Researcher: The target is a ubiquitin-like domain-containing protein from Emiliania huxleyi: MGCTIAVKVVDQDGREDAYIVEMDNSLAPMTDQYCHTRGIGDSSRSTLRFLFDGERVNSHQTPRMLELEDGDCIDVMTEQLGGVEYGSRGDHGADQYSIHTYLP

The starting design is a 93-residue minibinder: MLEEEFDEIRERMIKLAQKFLNMLVKKGFSEEDIQEFLNGFVDIMKVFAEAKKEAKEGDDPFEVLEEAMKDASIKSKKAFLKLLEIMKKALSQ

Structure prediction before any mutation:
Amino acid sequence: MGCTIAVKVVDQDGREDAYIVEMDNSLAPMTDQYCHTRGIGDSSRSTLRFLFDGERVNSHQTPRMLELEDGDCIDVMTEQLGGVEYGSRGDHGADQYSIHTYLP
Amino acid sequence: MLEEEFDEIRERMIKLAQKFLNMLVKKGFSEEDIQEFLNGFVDIMKVFAEAKKEAKEGDDPFEVLEEAMKDASIKSKKAFLKLLEIMKKALSQ
Repeated sequence: MGCTIAVKVVDQDGREDAYIVEMDNSLAPMTDQYCHTRGIGDSSRSTLRFLFDGERVNSHQTPRMLELEDGDCIDVMTEQLGGVEYGSRGDHGADQYSIHTYLP
Repeated sequence: MLEEEFDEIRERMIKLAQKFLNMLVKKGFSEEDIQEFLNGFVDIMKVFAEAKKEAKEGDDPFEVLEEAMKDASIKSKKAFLKLLEIMKKALSQ
């Protein structure tokens, strides 16, 4: 009875990554898969903030705790680096990792 | 009850999507095609969830869903048609 839910992660450019996730499991596998798909390594992962309804999504939270519904969007944002001189290019790499992890 | 009927339809839709996703992987569809399928599916589920909220007791859930798809945004209709195109391609292989 509703053990899974269909959601999206939307980045600041409007790019959408779709997931089918377990209602009672933490969202950590989804955020892990997102980083994997986008080539975001562990050191850069701390710069990401996942938001739902303007509130930060923590790794232990479940879709049920957040009251997610089918079709809901979780926003992902990169924290701004300090306002110092700019010139870095820390964007993602185009890895071969799949985002179509199917459920059991 | 009406809510229980919508929940059952929803569960069947998700199970079908999961089976189809597994078939796309086995047939070697690209990550882009698989993501397009998933995005389209999530858009359809959004239309379904909104239709469920507007349904009233006594309504036929299939008629409510049919009307919701007719009234869906251009984006949602495009996503549904793209999903059907991918399904047709996969089944013809």

Where do they meet?

Modeller: Binder helix 2 lies against the target's strands, around A6, K8, A18 and I20, and reaches its E69 to G71 loop. Helices 1 and 4 also contribute. All structures and binding outcomes here are computed predictions, not measurements.

Researcher: What do V25S, F41W and K75L do together?

Modeller: Predicted affinity holds about level, so the start remains the current lead. In helix 2, F41 rests on target A6, whereas W41 finds no steady partner. In helix 4, L75 gives up a salt bridge to target E16 but also removes a like charge near target K8. Position 25 in helix 1 makes no lasting contact either way. Opposing effects could be cancelling.

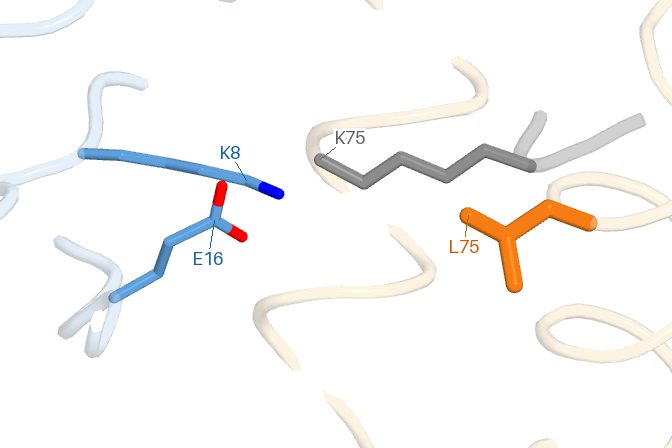
K75L beside target K8 and E16, with the old side chain gray, the new one orange and target residues blue. Throughout, dashed lines are the polar contacts of just the one model drawn; only those that persist from model to model count as bonds in the text.

Researcher: And I14M, in helix 1?

Modeller: Predicted affinity increases, making this the current lead. Isoleucine only grazes target T4, while methionine settles against T4, I5 and I20. Its longer, flexible chain probably reaches the strand surface better. Nearby, binder Q18 gains a hydrogen bond to target T4 and contact with I20, and binder L21 moves from target Y102 to I99.

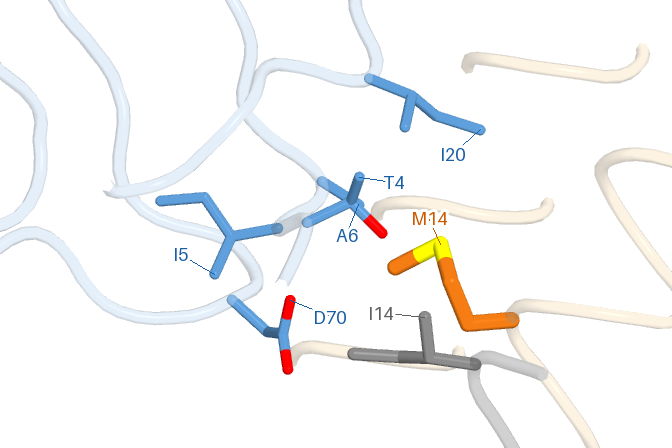
I14M with target T4, I5, A6, I20 and D70.

Researcher: What about adding Q18K, N22Q and K46R?

Modeller: The calculation favors this design, and all three swaps carry forward. In helix 1, K18 keeps the hydrogen bond to target T4 and the contact with I20, and now also lies against T4. Q22 loses asparagine's faint touch on target I99. In helix 2, R46 meets target G71 as lysine did, and binder N39 gains contact with target A18. Closer packing may help, but no single swap can take the credit.

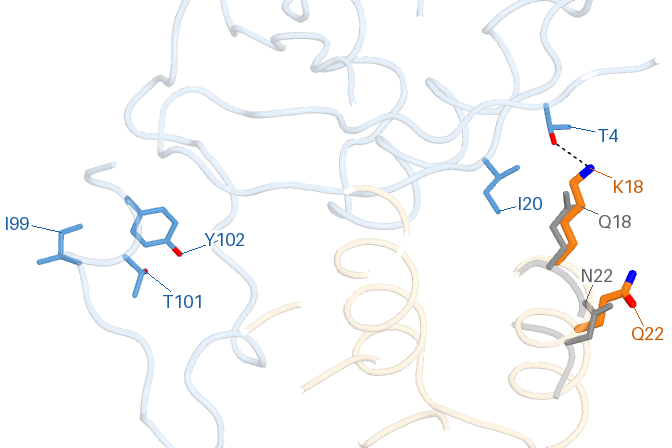
Q18K and N22Q with target T4, I20, I99, T101 and Y102.

Researcher: How does E31S, in helix 2, fare?

Modeller: About the same as the current lead, which stays. Glutamate skims target Q33 and T37, and serine skims Y97 instead, so there seems little to gain or lose.

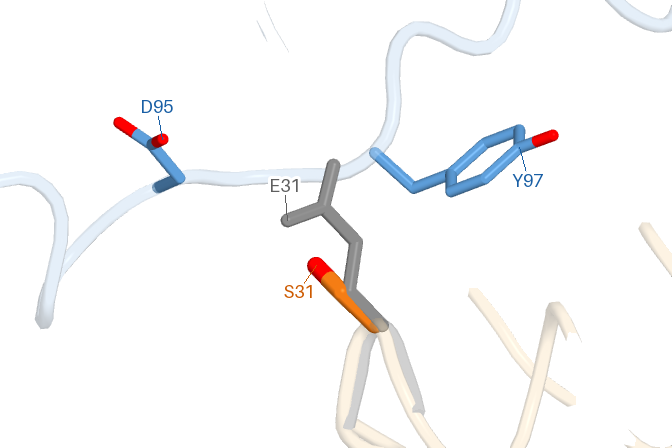
E31S near target D95 and Y97, with the old binder laid onto the new pose.

Researcher: What happens with R10M, in helix 1?

Modeller: Predicted affinity is essentially unchanged, and R10 is kept. Arginine hydrogen-bonds to the target's T4 backbone and forms a salt bridge with D70. Methionine does neither, but leans against D70, which may compensate. Binder M14 gains contact with target A6 as binder M45 loses it.

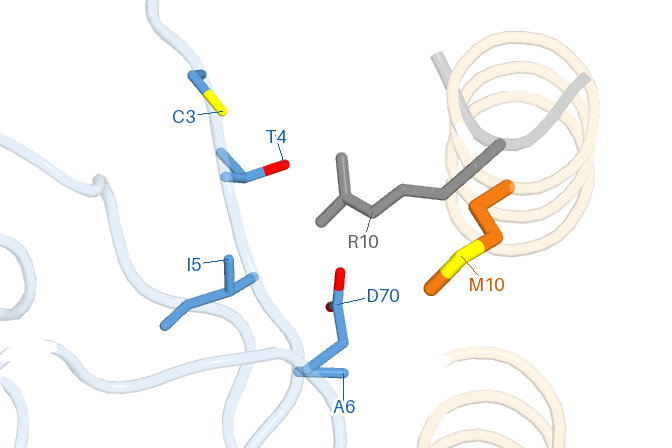
R10M with target C3, T4, I5, A6 and D70.

Researcher: And A49H, in helix 2?

Modeller: The calculation has no clear preference, so alanine stays. A49 only brushes target D70, while histidine reaches E69 and hydrogen-bonds to it. However, binder K53 loses its salt bridge to that same glutamate, suggesting an even trade.

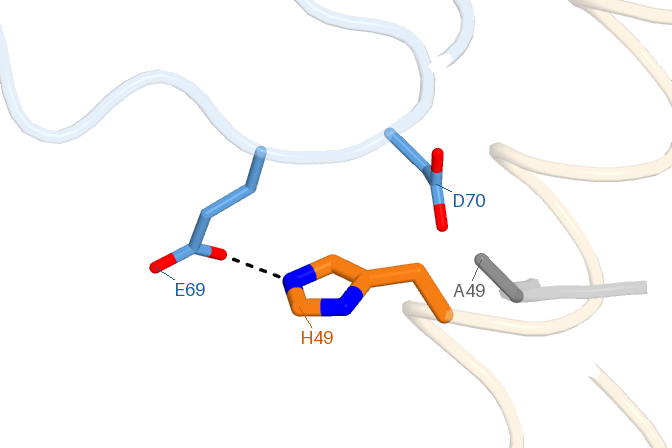
A49H beside target E69 and D70.

Researcher: What does R10F do?

Modeller: Predicted affinity decreases sharply, and the swap is dropped. Arginine's links to target T4 and D70 vanish, and phenylalanine makes no lasting contact. The neighbors rearrange much as with methionine, so the likelier difference is that a flexible chain can lie against D70 while a rigid ring fits poorly.

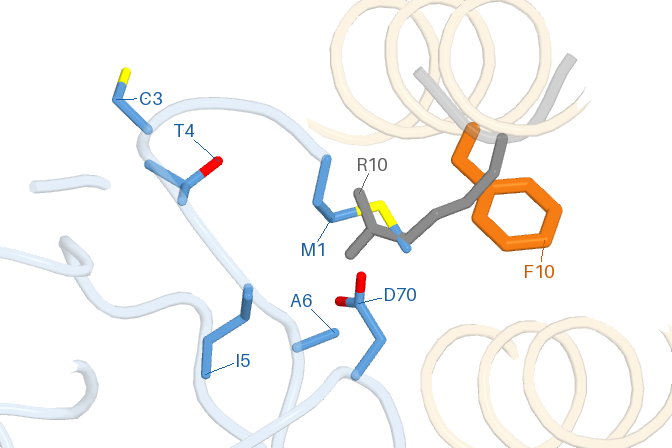
R10F with target residues including C3, T4, A6 and D70.

Researcher: How about R10A, Q35L and F41I together?

Modeller: This design is strongly disfavored by the calculation and is set aside. In the current lead, R10 holds target T4 and D70, Q35 in helix 2 meets target D17 and hydrogen-bonds to the A18 backbone, and F41 covers target A6 and I20. The swaps remove polar groups and an aromatic ring, but the variant cannot be placed reliably, so its contacts and each swap's share of the loss are unknown.

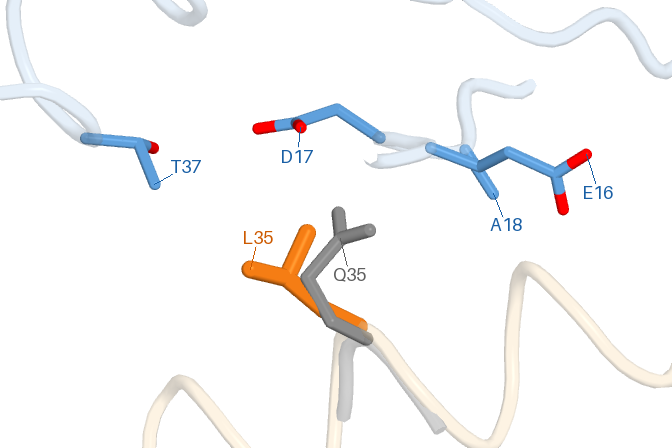
Q35L near target E16, D17, A18 and T37, with the variant laid onto the earlier design's pose.

Researcher: And Q35W by itself?

Modeller: Predicted affinity decreases, so glutamine stays. Tryptophan sits only loosely by target E16, D17 and A18, without the backbone hydrogen bond, and binder N39 also loses target A18. This stretch of strand probably suits a slender polar side chain better than a bulky ring.

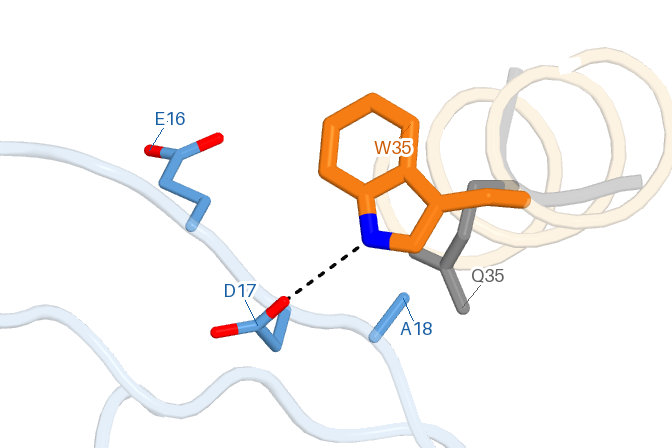
Q35W near target E16, D17 and A18, with the old binder laid onto the new pose.

Researcher: What comes of V42M, in helix 2?

Modeller: A large decrease in predicted affinity, so V42 is retained. Valine nestles among target A6, V7, K8 and G71, at the center of the site. With methionine, no dependable binding arrangement emerges. The space may be too tight for a longer chain.

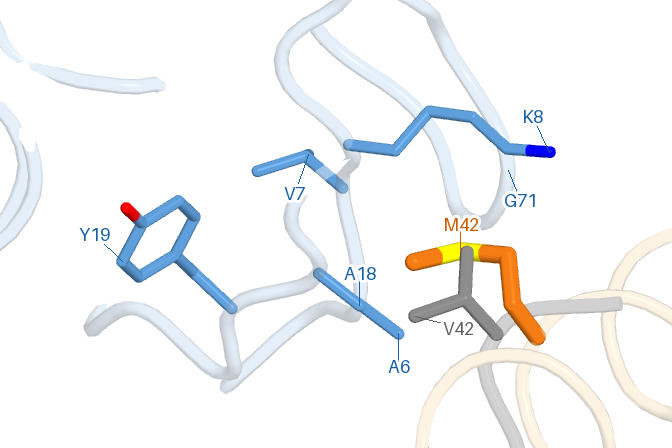
V42M with target A6, V7, K8, A18, Y19 and G71.

Researcher: What about L38R, N39A and F41L, all in helix 2?

Modeller: The calculation heavily disfavors them, and none is kept. L38 covers target A18 and I20, whereas arginine keeps A18 and bonds to its backbone but leaves I20. A39 scarcely reaches target A18, and L41 retains I20 but loses A6. The binder shifts, and its D43 loses a salt bridge to target K8. Poorer coverage of the hydrophobic patch is a plausible cause, though the swaps cannot be separated.

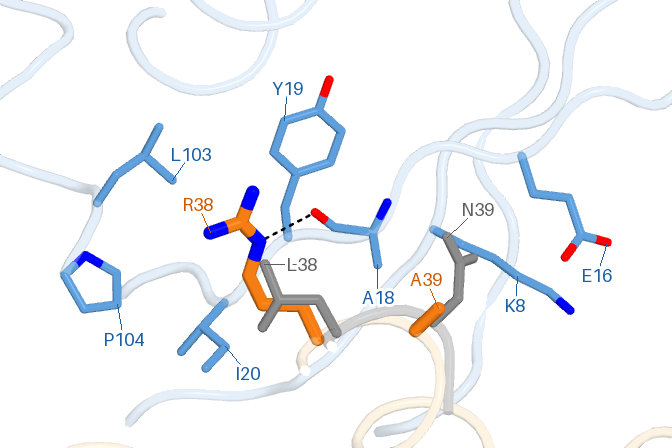
L38R and N39A with target residues including K8, E16, A18 and I20.

Researcher: How does E31T compare?

Modeller: Predicted affinity hardly moves, and the current lead stands. Threonine exchanges glancing contacts with target Q33 and T37 for equally light ones with T37 and D95. Like serine, it suggests a tolerant position.

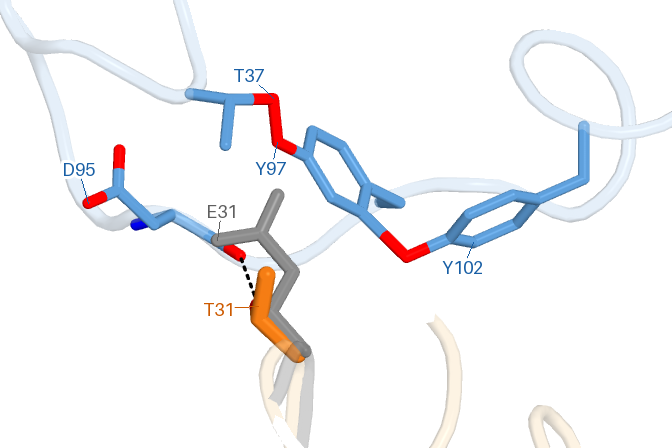
E31T near target T37, D95, Y97 and Y102, with the old binder laid onto the new pose.

Researcher: And D43L, in helix 2?

Modeller: It is neither favored nor disfavored by the calculation, so D43 remains. Leucine loses the salt bridge to target K8 and puts nothing steady in its place, while binder K75 loses its bridge to target E16. Such pairs may contribute little when water competes for the charges.

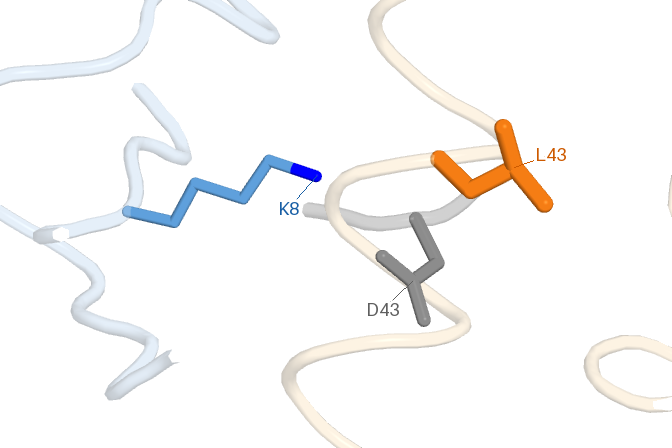
D43L beside target K8.

Researcher: What does M45P do in that helix?

Modeller: Predicted affinity decreases steeply, and methionine is kept. M45 spans target A6 and D70, but proline reaches only D70. Binder K18 also loses its hold on target T4, and binder N39 on target A18. Proline lacks the backbone hydrogen that helical bonding needs, so a distorted helix could explain these distant losses.

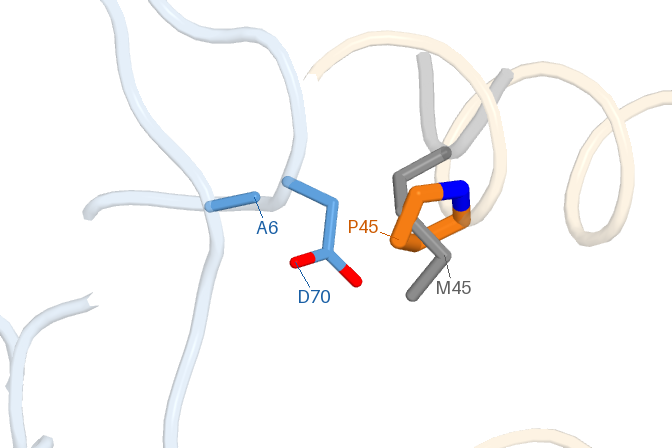
M45P with target A6 and D70.

Researcher: What about D43Q?

Modeller: Predicted affinity is about equal, leaving the current lead in place. A hydrogen bond to target K8 replaces the salt bridge. Together with leucine, this suggests position 43 needs no negative charge.

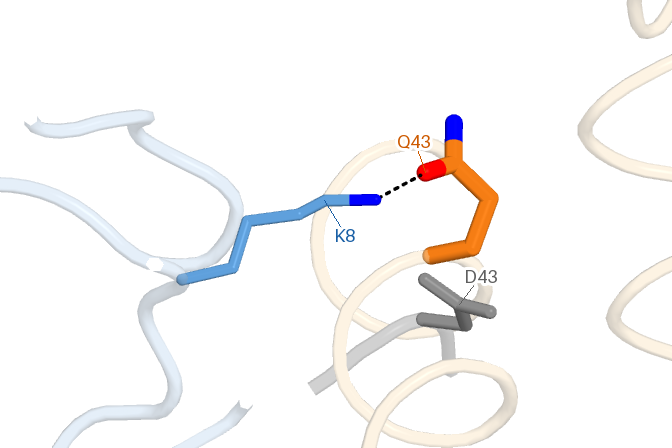
D43Q beside target K8.

Researcher: And I86V, in helix 4?

Modeller: It is favored by the calculation and joins the current lead. Neither isoleucine nor the smaller valine makes steady contact with the target, so the contacts do not explain the gain.

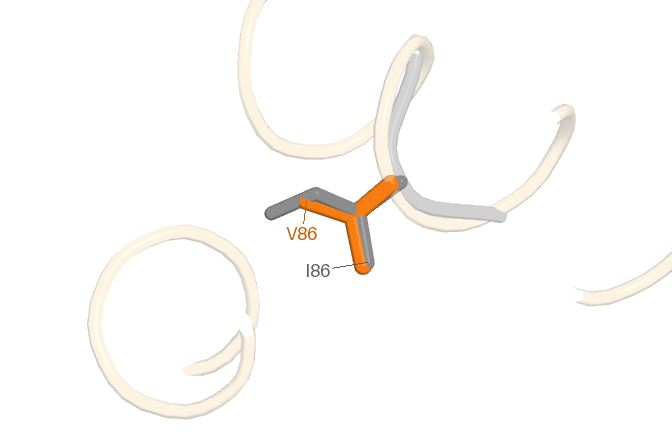
I86V, with the old binder laid onto the new pose and no target residue close enough to draw.

Researcher: Which design comes out best overall?

Modeller: The one carrying I14M, Q18K, N22Q, K46R and I86V. The calculation favors it by a wide margin over the start, and its interface is confidently predicted. Its sequence is: MLEEEFDEIRERMMKLAKKFLQMLVKKGFSEEDIQEFLNGFVDIMRVFAEAKKEAKEGDDPFEVLEEAMKDASIKSKKAFLKLLEVMKKALSQ

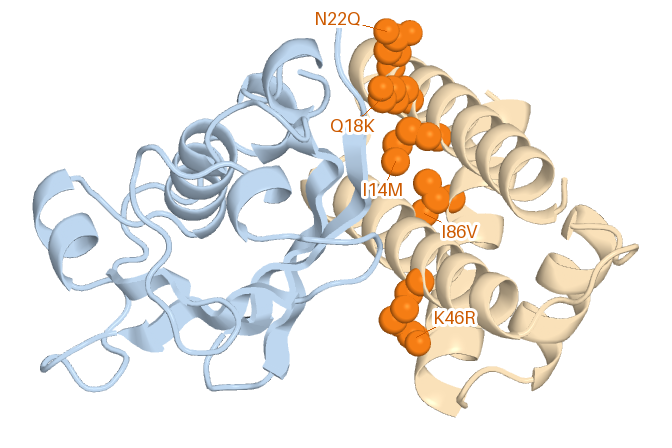
The final complex, with the target pale blue, the binder pale orange and side chains that differ from the start as orange spheres.

Researcher: What does this target want from a binder?

Modeller: The predictions favor close hydrophobic coverage of its strands. On binder helix 2, that means compact V42 surrounded by L38, F41 and M45, over target A6, A18 and I20. On helix 1, it means flexible M14 reaching target T4, I5 and I20, alongside K18, though lysine is favored only as part of a group. Binder position 35 appears to suit a slim side chain that hydrogen-bonds to the target's A18 backbone, and position 10 a long, flexible one reaching target D70, charged or not.

Binder positions 31, 43 and 49 tolerate the swaps tried, without predicted gain. The calculation argues against the aromatic rings tried at 10 and 35, a longer chain at 42, proline at 45, and putting a charge at 38 while trimming its neighbors.